How does a small helical protein grip a site made largely of loops, where acidic side chains and exposed backbone lie among arginines and a few aromatic rings? Water already serves the polar groups well, so a binder must offer something in exchange. Our target is a bacterial AraC-type arabinose-binding/dimerisation domain-containing protein.

Target sequence: MIRCIHLTTGADGESHFTEGQIDLPAGERGDSISSVAGARSISFRETSGGGSFDWHDAPEHQLVLTLSGTLEFETRSGARFQLNPGDVLWAEDTAGGGHRWRLLGTDPWRRAYVILSPDARVPFVPTQGNTHAN

Starting minibinder, 71 residues: MRVETEADFQRWHADFQRLWNEPRDKLERKGASPATIRELRALKAEVLRVLKAEIRRQLAEAEALRRAQQR

The two are predicted to dock like this:
Amino acid sequence: MIRCIHLTTGADGESHFTEGQIDLPAGERGDSISSVAGARSISFRETSGGGSFDWHDAPEHQLVLTLSGTLEFETRSGARFQLNPGDVLWAEDTAGGGHRWRLLGTDPWRRAYVILSPDARVPFVPTQGNTHAN
Amino acid sequence: MRVETEADFQRWHADFQRLWNEPRDKLERKGASPATIRELRALKAEVLRVLKAEIRRQLAEAEALRRAQQR
């Protein structure tokens, strides 16, 4: 299972998130393989301990693949979620109130940013009946 | 500032977010109406959309030039 958080701007102009996972149907030889989502580019970044970024919108429609570190994200309502190594963030709150984040602990946040193609279909399955409920 | 790399774009984007969010956050703390906040966000979104498209175009041109120079 690959955990995925979907971060969007709602009709109220605020960022909201939905807990879920990457859809991984069974394949051959014990593999589980998602559908393909088109991407335009990938880049890698590292932020050392104590890093943070105050209120901002996502710069692009993108996936963030967490390779190391634990991040806490917050929306303007005060709702929070954490990303751990192996977690995926699907960010498309490119306008509105935005989010902020801070790096927890001493491990650096190492991650890849995948900018999605305009017609990309992210293979996301929400946790049933639990959107915005924390 | 000239935007020639992805790092330049991210710095510009962070600066843009800070410059537009500070006045909004101050007004919200002073009790500005939800309608006023929505209007400011709509203006920010339109300005951001236009500027981001142009800056991404400039970045793409800079990348193409660098690839041509590697020959």

The binder meets this site with its first and second helices. Every structure and outcome here is computed, and none is measured. Each trial is compared with the baseline, the best design so far, and its swaps carry forward only if it does better.

## Trial 1: F9

Does F9->Y gain or lose affinity? It loses heavily in the prediction. The binder's F9, in the first helix, only grazes target P59 and E60, and with tyrosine no reliable pose emerges. Perhaps the added hydroxyl disturbs the binder's own packing.

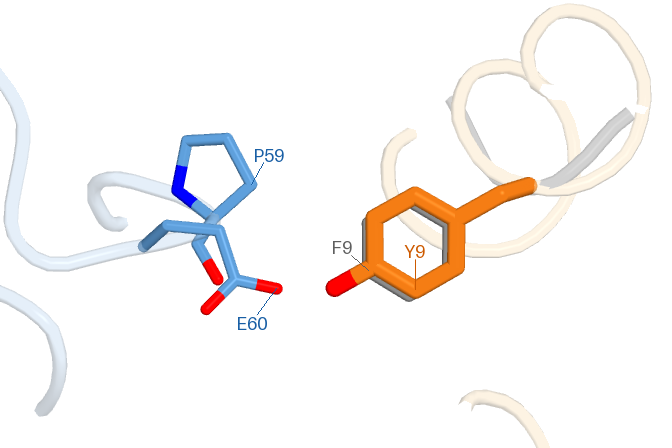
F9->Y overlaid on the baseline pose, with the old side chain gray, the new one orange, and target P59 and E60 blue. Each close-up shows one of several predicted models, with close polar atoms joined by dashes; some don't hold up in repeat predictions, and the text doesn't count them.

## Trial 2: R24, E28, K52

Do R24->K, E28->L and K52->F do anything to binding? Yes, they greatly weaken predicted binding, leaving the pose uncertain. In the baseline, R24 pairs with target E14, K52 hydrogen-bonds to the target's P59 backbone, and E28 has no steady partner. Phenylalanine cannot supply that hydrogen bond, though any of the swaps could be responsible.

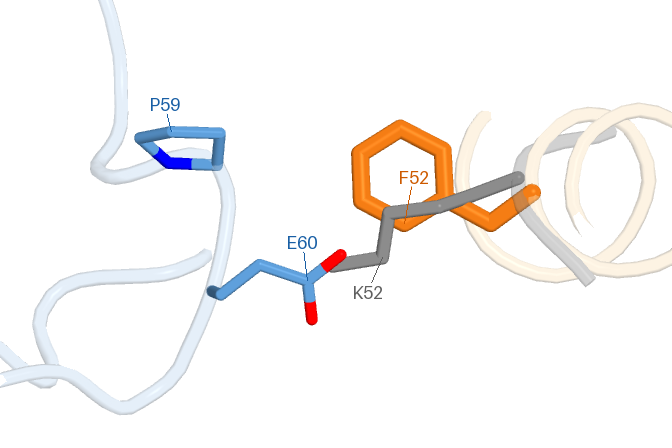
K52->F overlaid on the baseline pose near target P59 and E60.

## Trial 3: H13

Does H13->F hurt binding? No, it is predicted to help, and it enters the baseline. The histidine rests against target P59, while phenylalanine reaches target D57 as well. A larger, nonpolar ring probably covers this loop better.

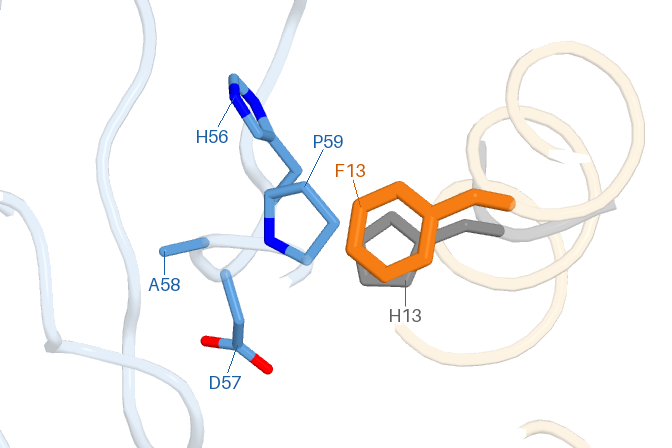
H13->F beside target H56, D57, A58 and P59.

## Trial 4: Q17, N21, R41, L51

Do we keep or cut Q17->M, N21->F, R41->Y and L51->A? Keep: modelled binding improves, and all four carry forward.

On the first helix, M17 and F21 trade backbone hydrogen bonds for packing, M17 against target H56 and D57, and F21 against target W55, H56 and G97. On the second, Y41 replaces a salt bridge to target E14 with a hydrogen bond and lies across target G13, E14, G96 and G97. Glycines leave backbone exposed, which may suit a flat ring. Binder K44 also gains a hydrogen bond to the target's G96 backbone, while position 51 has no steady contact either way. We cannot credit any one swap.

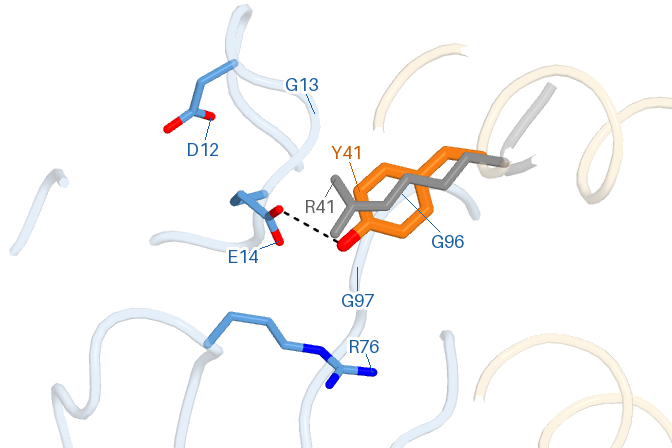
R41->Y among target D12, G13, E14, R76, G96 and G97.

## Trial 5: F21, L48, K52

What should we expect from F21->L, L48->F and K52->L? Much weaker predicted binding, with no dependable pose. The swaps remove the ring against target W55, add bulk beside target D57 and T94, and delete the amine that bonds to target P59 and E60. Each is a plausible cost.

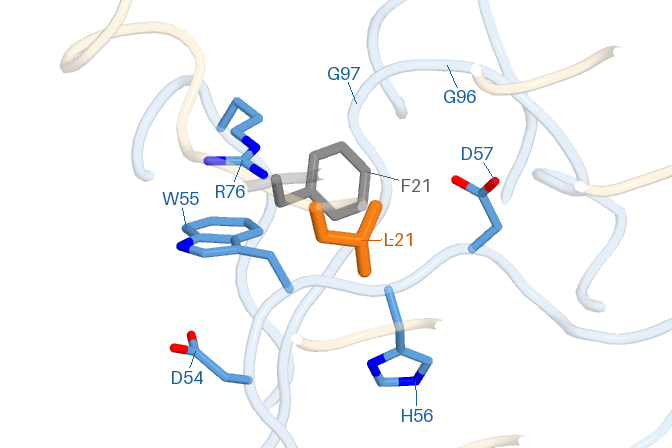
F21->L overlaid on the baseline pose near target W55, H56, D57 and G97.

## Trial 6: F13, A14, I37

Is affinity gained or lost with F13->Y, A14->G and I37->V? Computed affinity falls sharply. Y13 gains a hydrogen bond to the target's D57 backbone but lacks the baseline's contact with target H56. Binder G14 nearly loses touch with target F53, and V37 gives up a faint contact with target E14. Glycine may also loosen the helix.

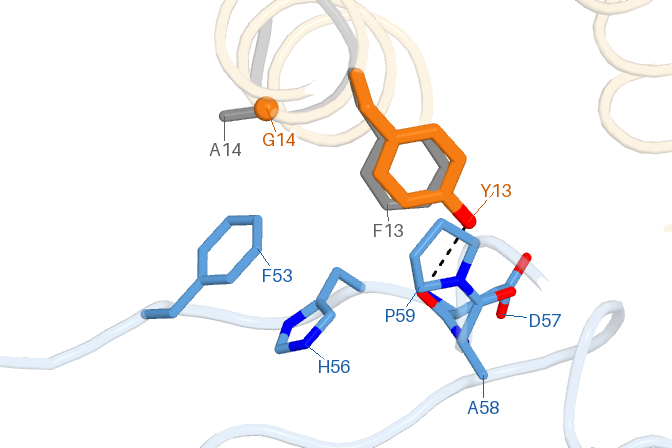
F13->Y and A14->G beside target F53, H56, D57 and P59.

## Trial 7: K26

Does K26->E affect binding at all? Yes, it severely weakens modelled binding, and no clear pose remains. Binder K26, in the first helix, has no steady target partner, so the contacts do not explain this.

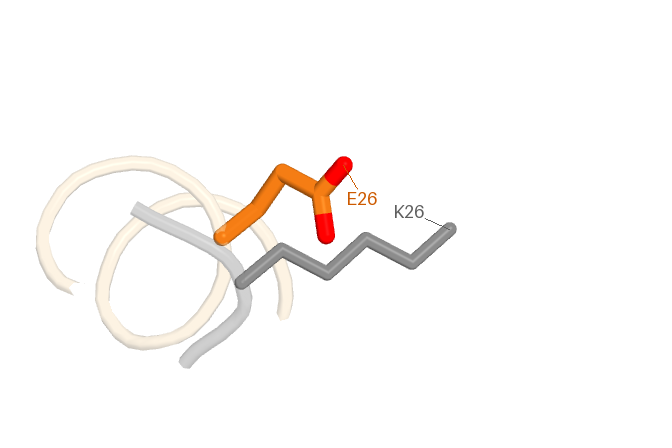
K26->E, with no target residue close enough to draw.

## Trial 8: E6, I37, R38, Y41

Do E6->R, I37->M, R38->N and Y41->F hurt? Yes, predicted binding suffers badly, and the pose is unresolved. Binder E6 forms a salt bridge with target R45, which an arginine would probably repel. F41 lacks the hydroxyl that bonds to target E14. The other swaps alter R38, lying against target D12, and I37, brushing target E14, so the blame cannot be assigned.

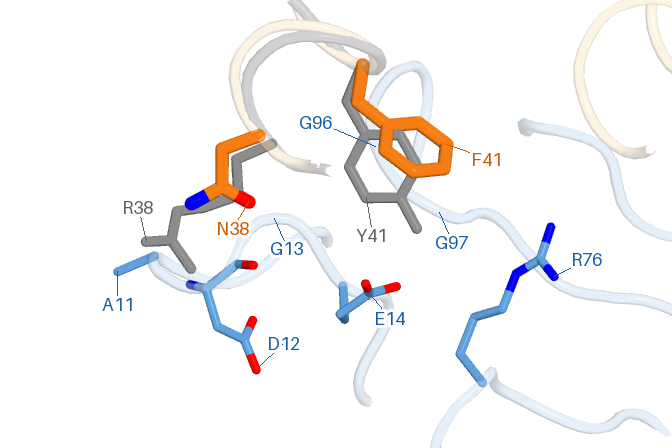
Y41->F and R38->N overlaid on the baseline pose near target D12, G13, E14 and G96.

## Trial 9: F13, A14, K44

What is the call on F13->H, A14->G and K44->E: keep, cut or indifferent? Cut: computed binding is far worse, without a trustworthy pose. The swaps undo an earlier gain, remove the methyl against target F53, and turn the salt-bridge partner of target D57 into a like charge.

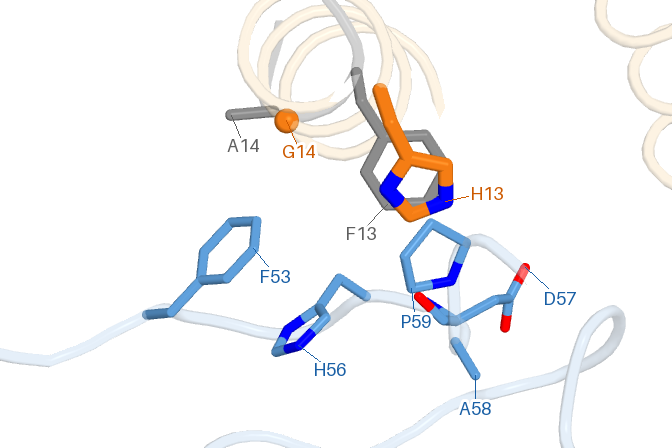
F13->H and A14->G with target F53, H56, D57 and P59.

## Trial 10: F21, R24, K44

What is the likely outcome of F21->Y, R24->V and K44->E? Binding is predicted to diminish. Y21 keeps its packing and adds hydrogen bonds to target D57, G96 and G97. However, V24 loses contact with target R76, E44 puts negative charge beside target D57, and Y41 lets go of target E14. These losses seem to outweigh the new bonds.

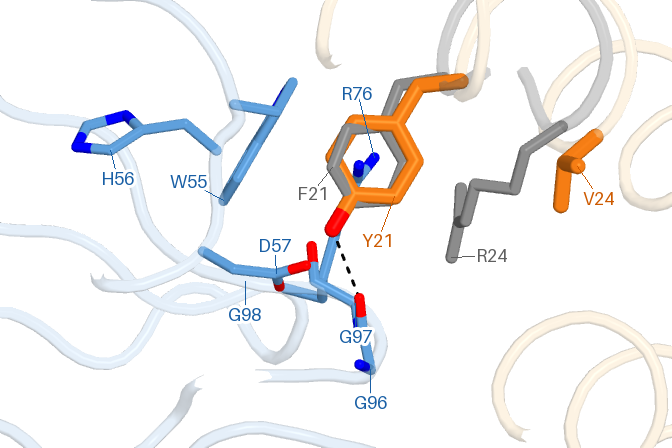
F21->Y and R24->V among target W55, H56, D57, R76, G96 and G97.

## Trial 11: M17

Does M17->K raise or lower affinity? Predicted affinity drops steeply, and the binder finds no convincing placement. Its M17 nestles against target H56 and D57. Even with an acid nearby, shielding a lysine's charge from water here may cost too much.

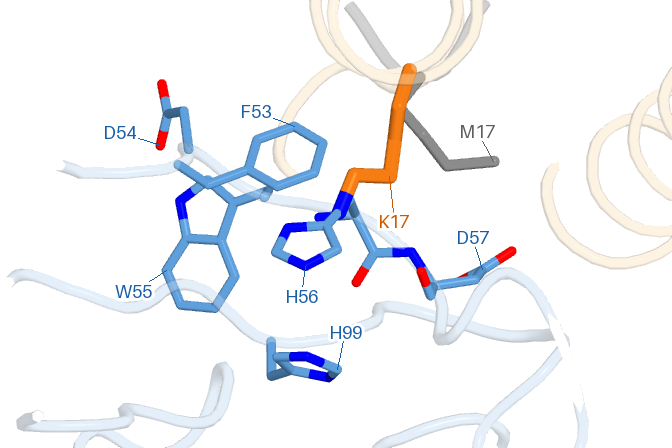
M17->K overlaid on the baseline pose near target F53, W55, H56 and D57.

## Trial 12: L48

Does L48->R make any difference? Yes, modelled binding is far weaker, with no settled pose. Binder L48, in the second helix, only skims target D57 and T94. A long, charged side chain may not fit there, or may disturb the binder's own packing.

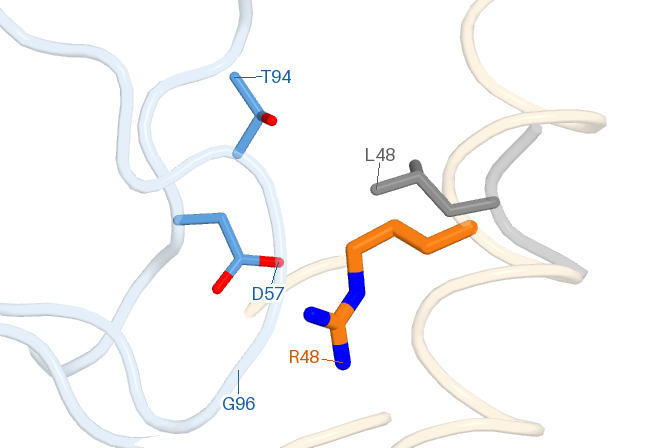
L48->R overlaid on the baseline pose near target D57, T94 and G96.

## Trial 13: F21, R24, Y41

Is binding harmed by F21->I, R24->E and Y41->S? Yes, greatly, according to the prediction, which yields no reliable pose. Binder E24 might in principle attract target R76, but the rings that cover target W55 and G96 both disappear. Lost packing is a reasonable suspect.

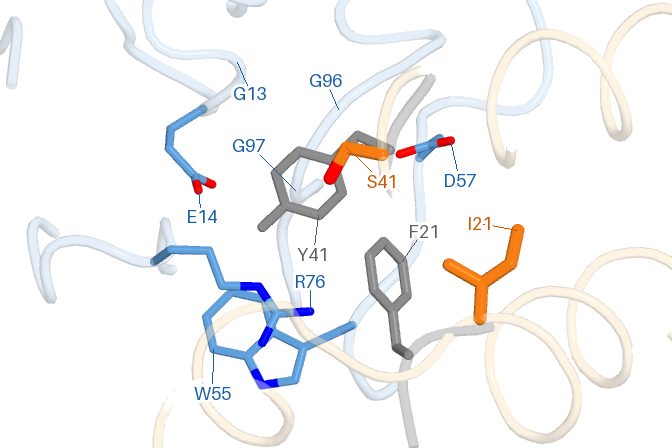
F21->I and Y41->S overlaid on the baseline pose near target G13, E14, W55, G96 and G97.

## Trial 14: F21, K26, I55

Should F21->N, K26->E and I55->K stay or go? They stay: predicted binding improves greatly, giving a new baseline. Binder N21 gives up the ring's packing, recovers its hydrogen bond to the target's W55 backbone, and adds one to target R76. An amide both donates and accepts, which may suit these partners.

Neither position 26 nor 55 of the binder contacts the target steadily, before or after, yet we cannot credit N21 alone. Notice that K26->E fares very poorly by itself, so a swap's effect can depend on its company.

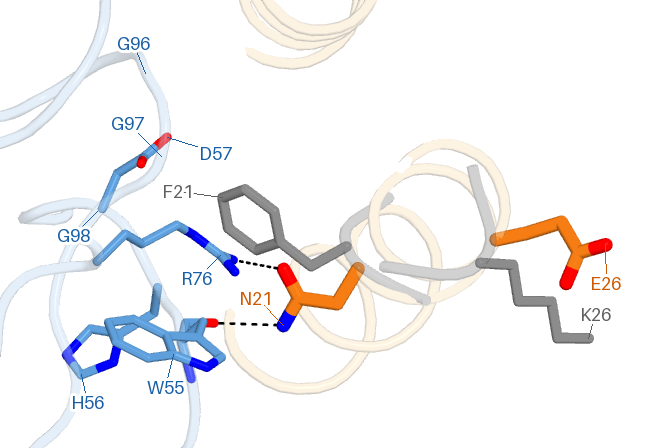
F21->N and K26->E, with target W55, H56, D57, R76 and G97.

## Trial 15: M17

What do we expect of M17->N? Predicted binding is about unchanged, so the baseline keeps methionine. N17 still touches target H56 but no longer target D57. Meanwhile binder K52 gains packing against target E60, and binder K44 loses its bond to target G96. These changes may roughly cancel.

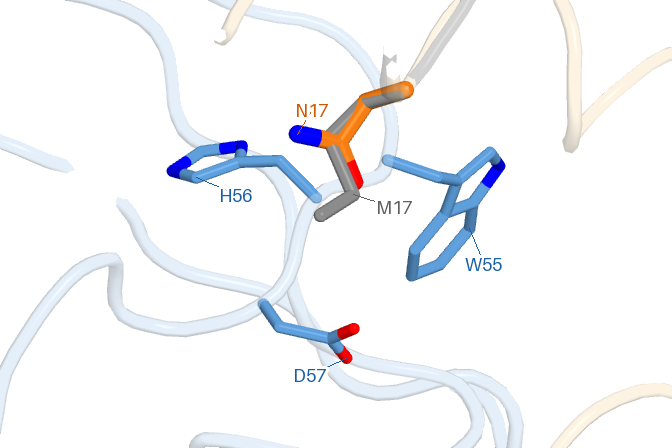
M17->N beside target W55, H56 and D57.

## Trial 16: R24

Does R24->Q gain or lose affinity? It loses a great deal of computed affinity, and the pose becomes doubtful. Binder R24 lies against target R76 despite their like charges. Arginines can stack, and that packing may be worth more than relief from repulsion.

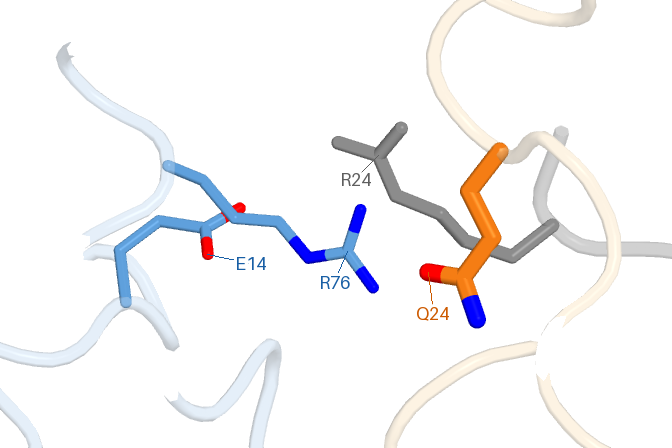
R24->Q overlaid on the baseline pose near target E14 and R76.

## Trial 17: F9, R38, L48

Do F9->Y, R38->K and L48->N change binding at all? Yes, predicted binding weakens drastically, with no clear placement. F9->Y is already damaging alone in an earlier baseline and may be enough here. We therefore learn little about altering R38 against target D12, or making position 48 polar beside target D57 and T94.

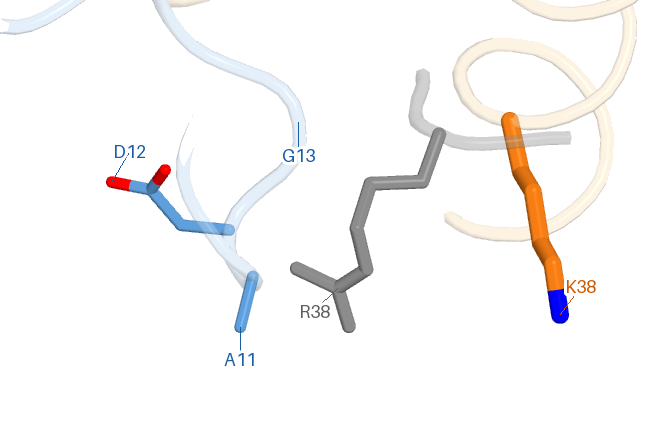
R38->K overlaid on the baseline pose near target A11, D12 and G13.

## Trial 18: M17, Y41, K52

Do M17->F, Y41->R and K52->P hurt binding? Yes, modelled binding is far worse, and no credible pose appears. F17 may crowd target H56 and D57, while R41 lacks the ring that covers the target's glycines. P52 removes the amine serving target P59 and E60 and probably distorts the second helix.

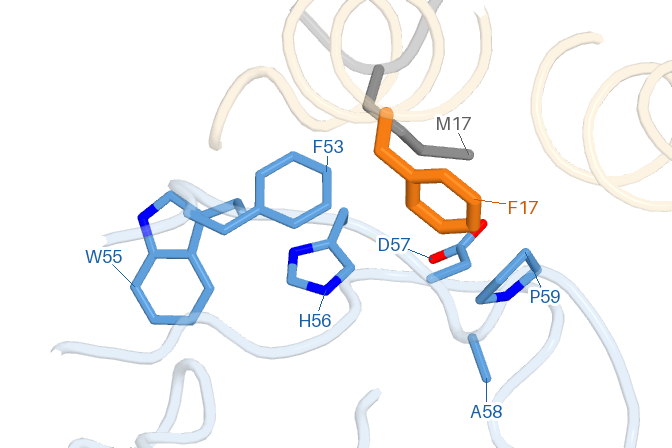
M17->F overlaid on the baseline pose near target F53, W55, H56 and D57.

## What does this target want?

The best design is that of trial 14, predicted to bind far better than the start, with a confidently modelled interface. It carries H13->F, Q17->M, K26->E, R41->Y, L51->A and I55->K.

Final sequence: MRVETEADFQRWFADFMRLWNEPRDELERKGASPATIRELYALKAEVLRVAKAEKRRQLAEAEALRRAQQR

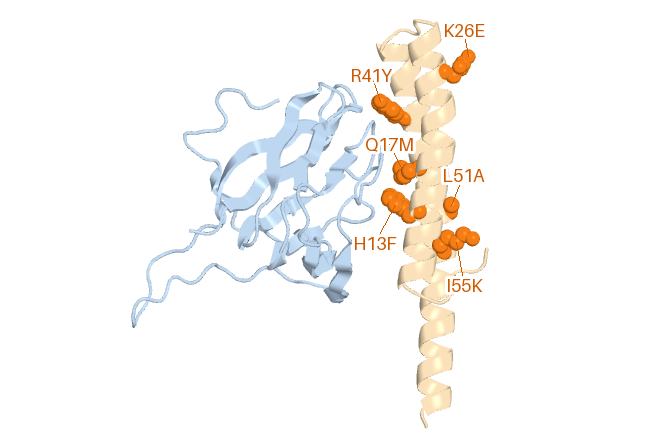
The final complex, with the target pale blue, the binder pale orange, and side chains that differ from the start as orange spheres.

The predictions favor packing over the target's loops. Binder F13, the only gain isolated by a single swap, covers target H56, D57 and P59. Y41 covers the glycines and bonds to target E14, while A14 meets target F53. Binder position 17 accepts neutral methionine or asparagine, and the best design uses an amide at 21 to link target W55 and R76.

Around this packing, the favored design pairs charges: binder E6 with target R45, binder K44 with target D57, and binder K52 and R56 with target E60. It also retains R38 against target D12 and R24 against target R76.

On the binder, the predictions argue against tyrosine at 9, lysine at 17, glutamine at 24 and arginine at 48. Less directly, because these come in groups, they disfavor glycine at 14, reversing the paired charges, and replacing Y41 or K52.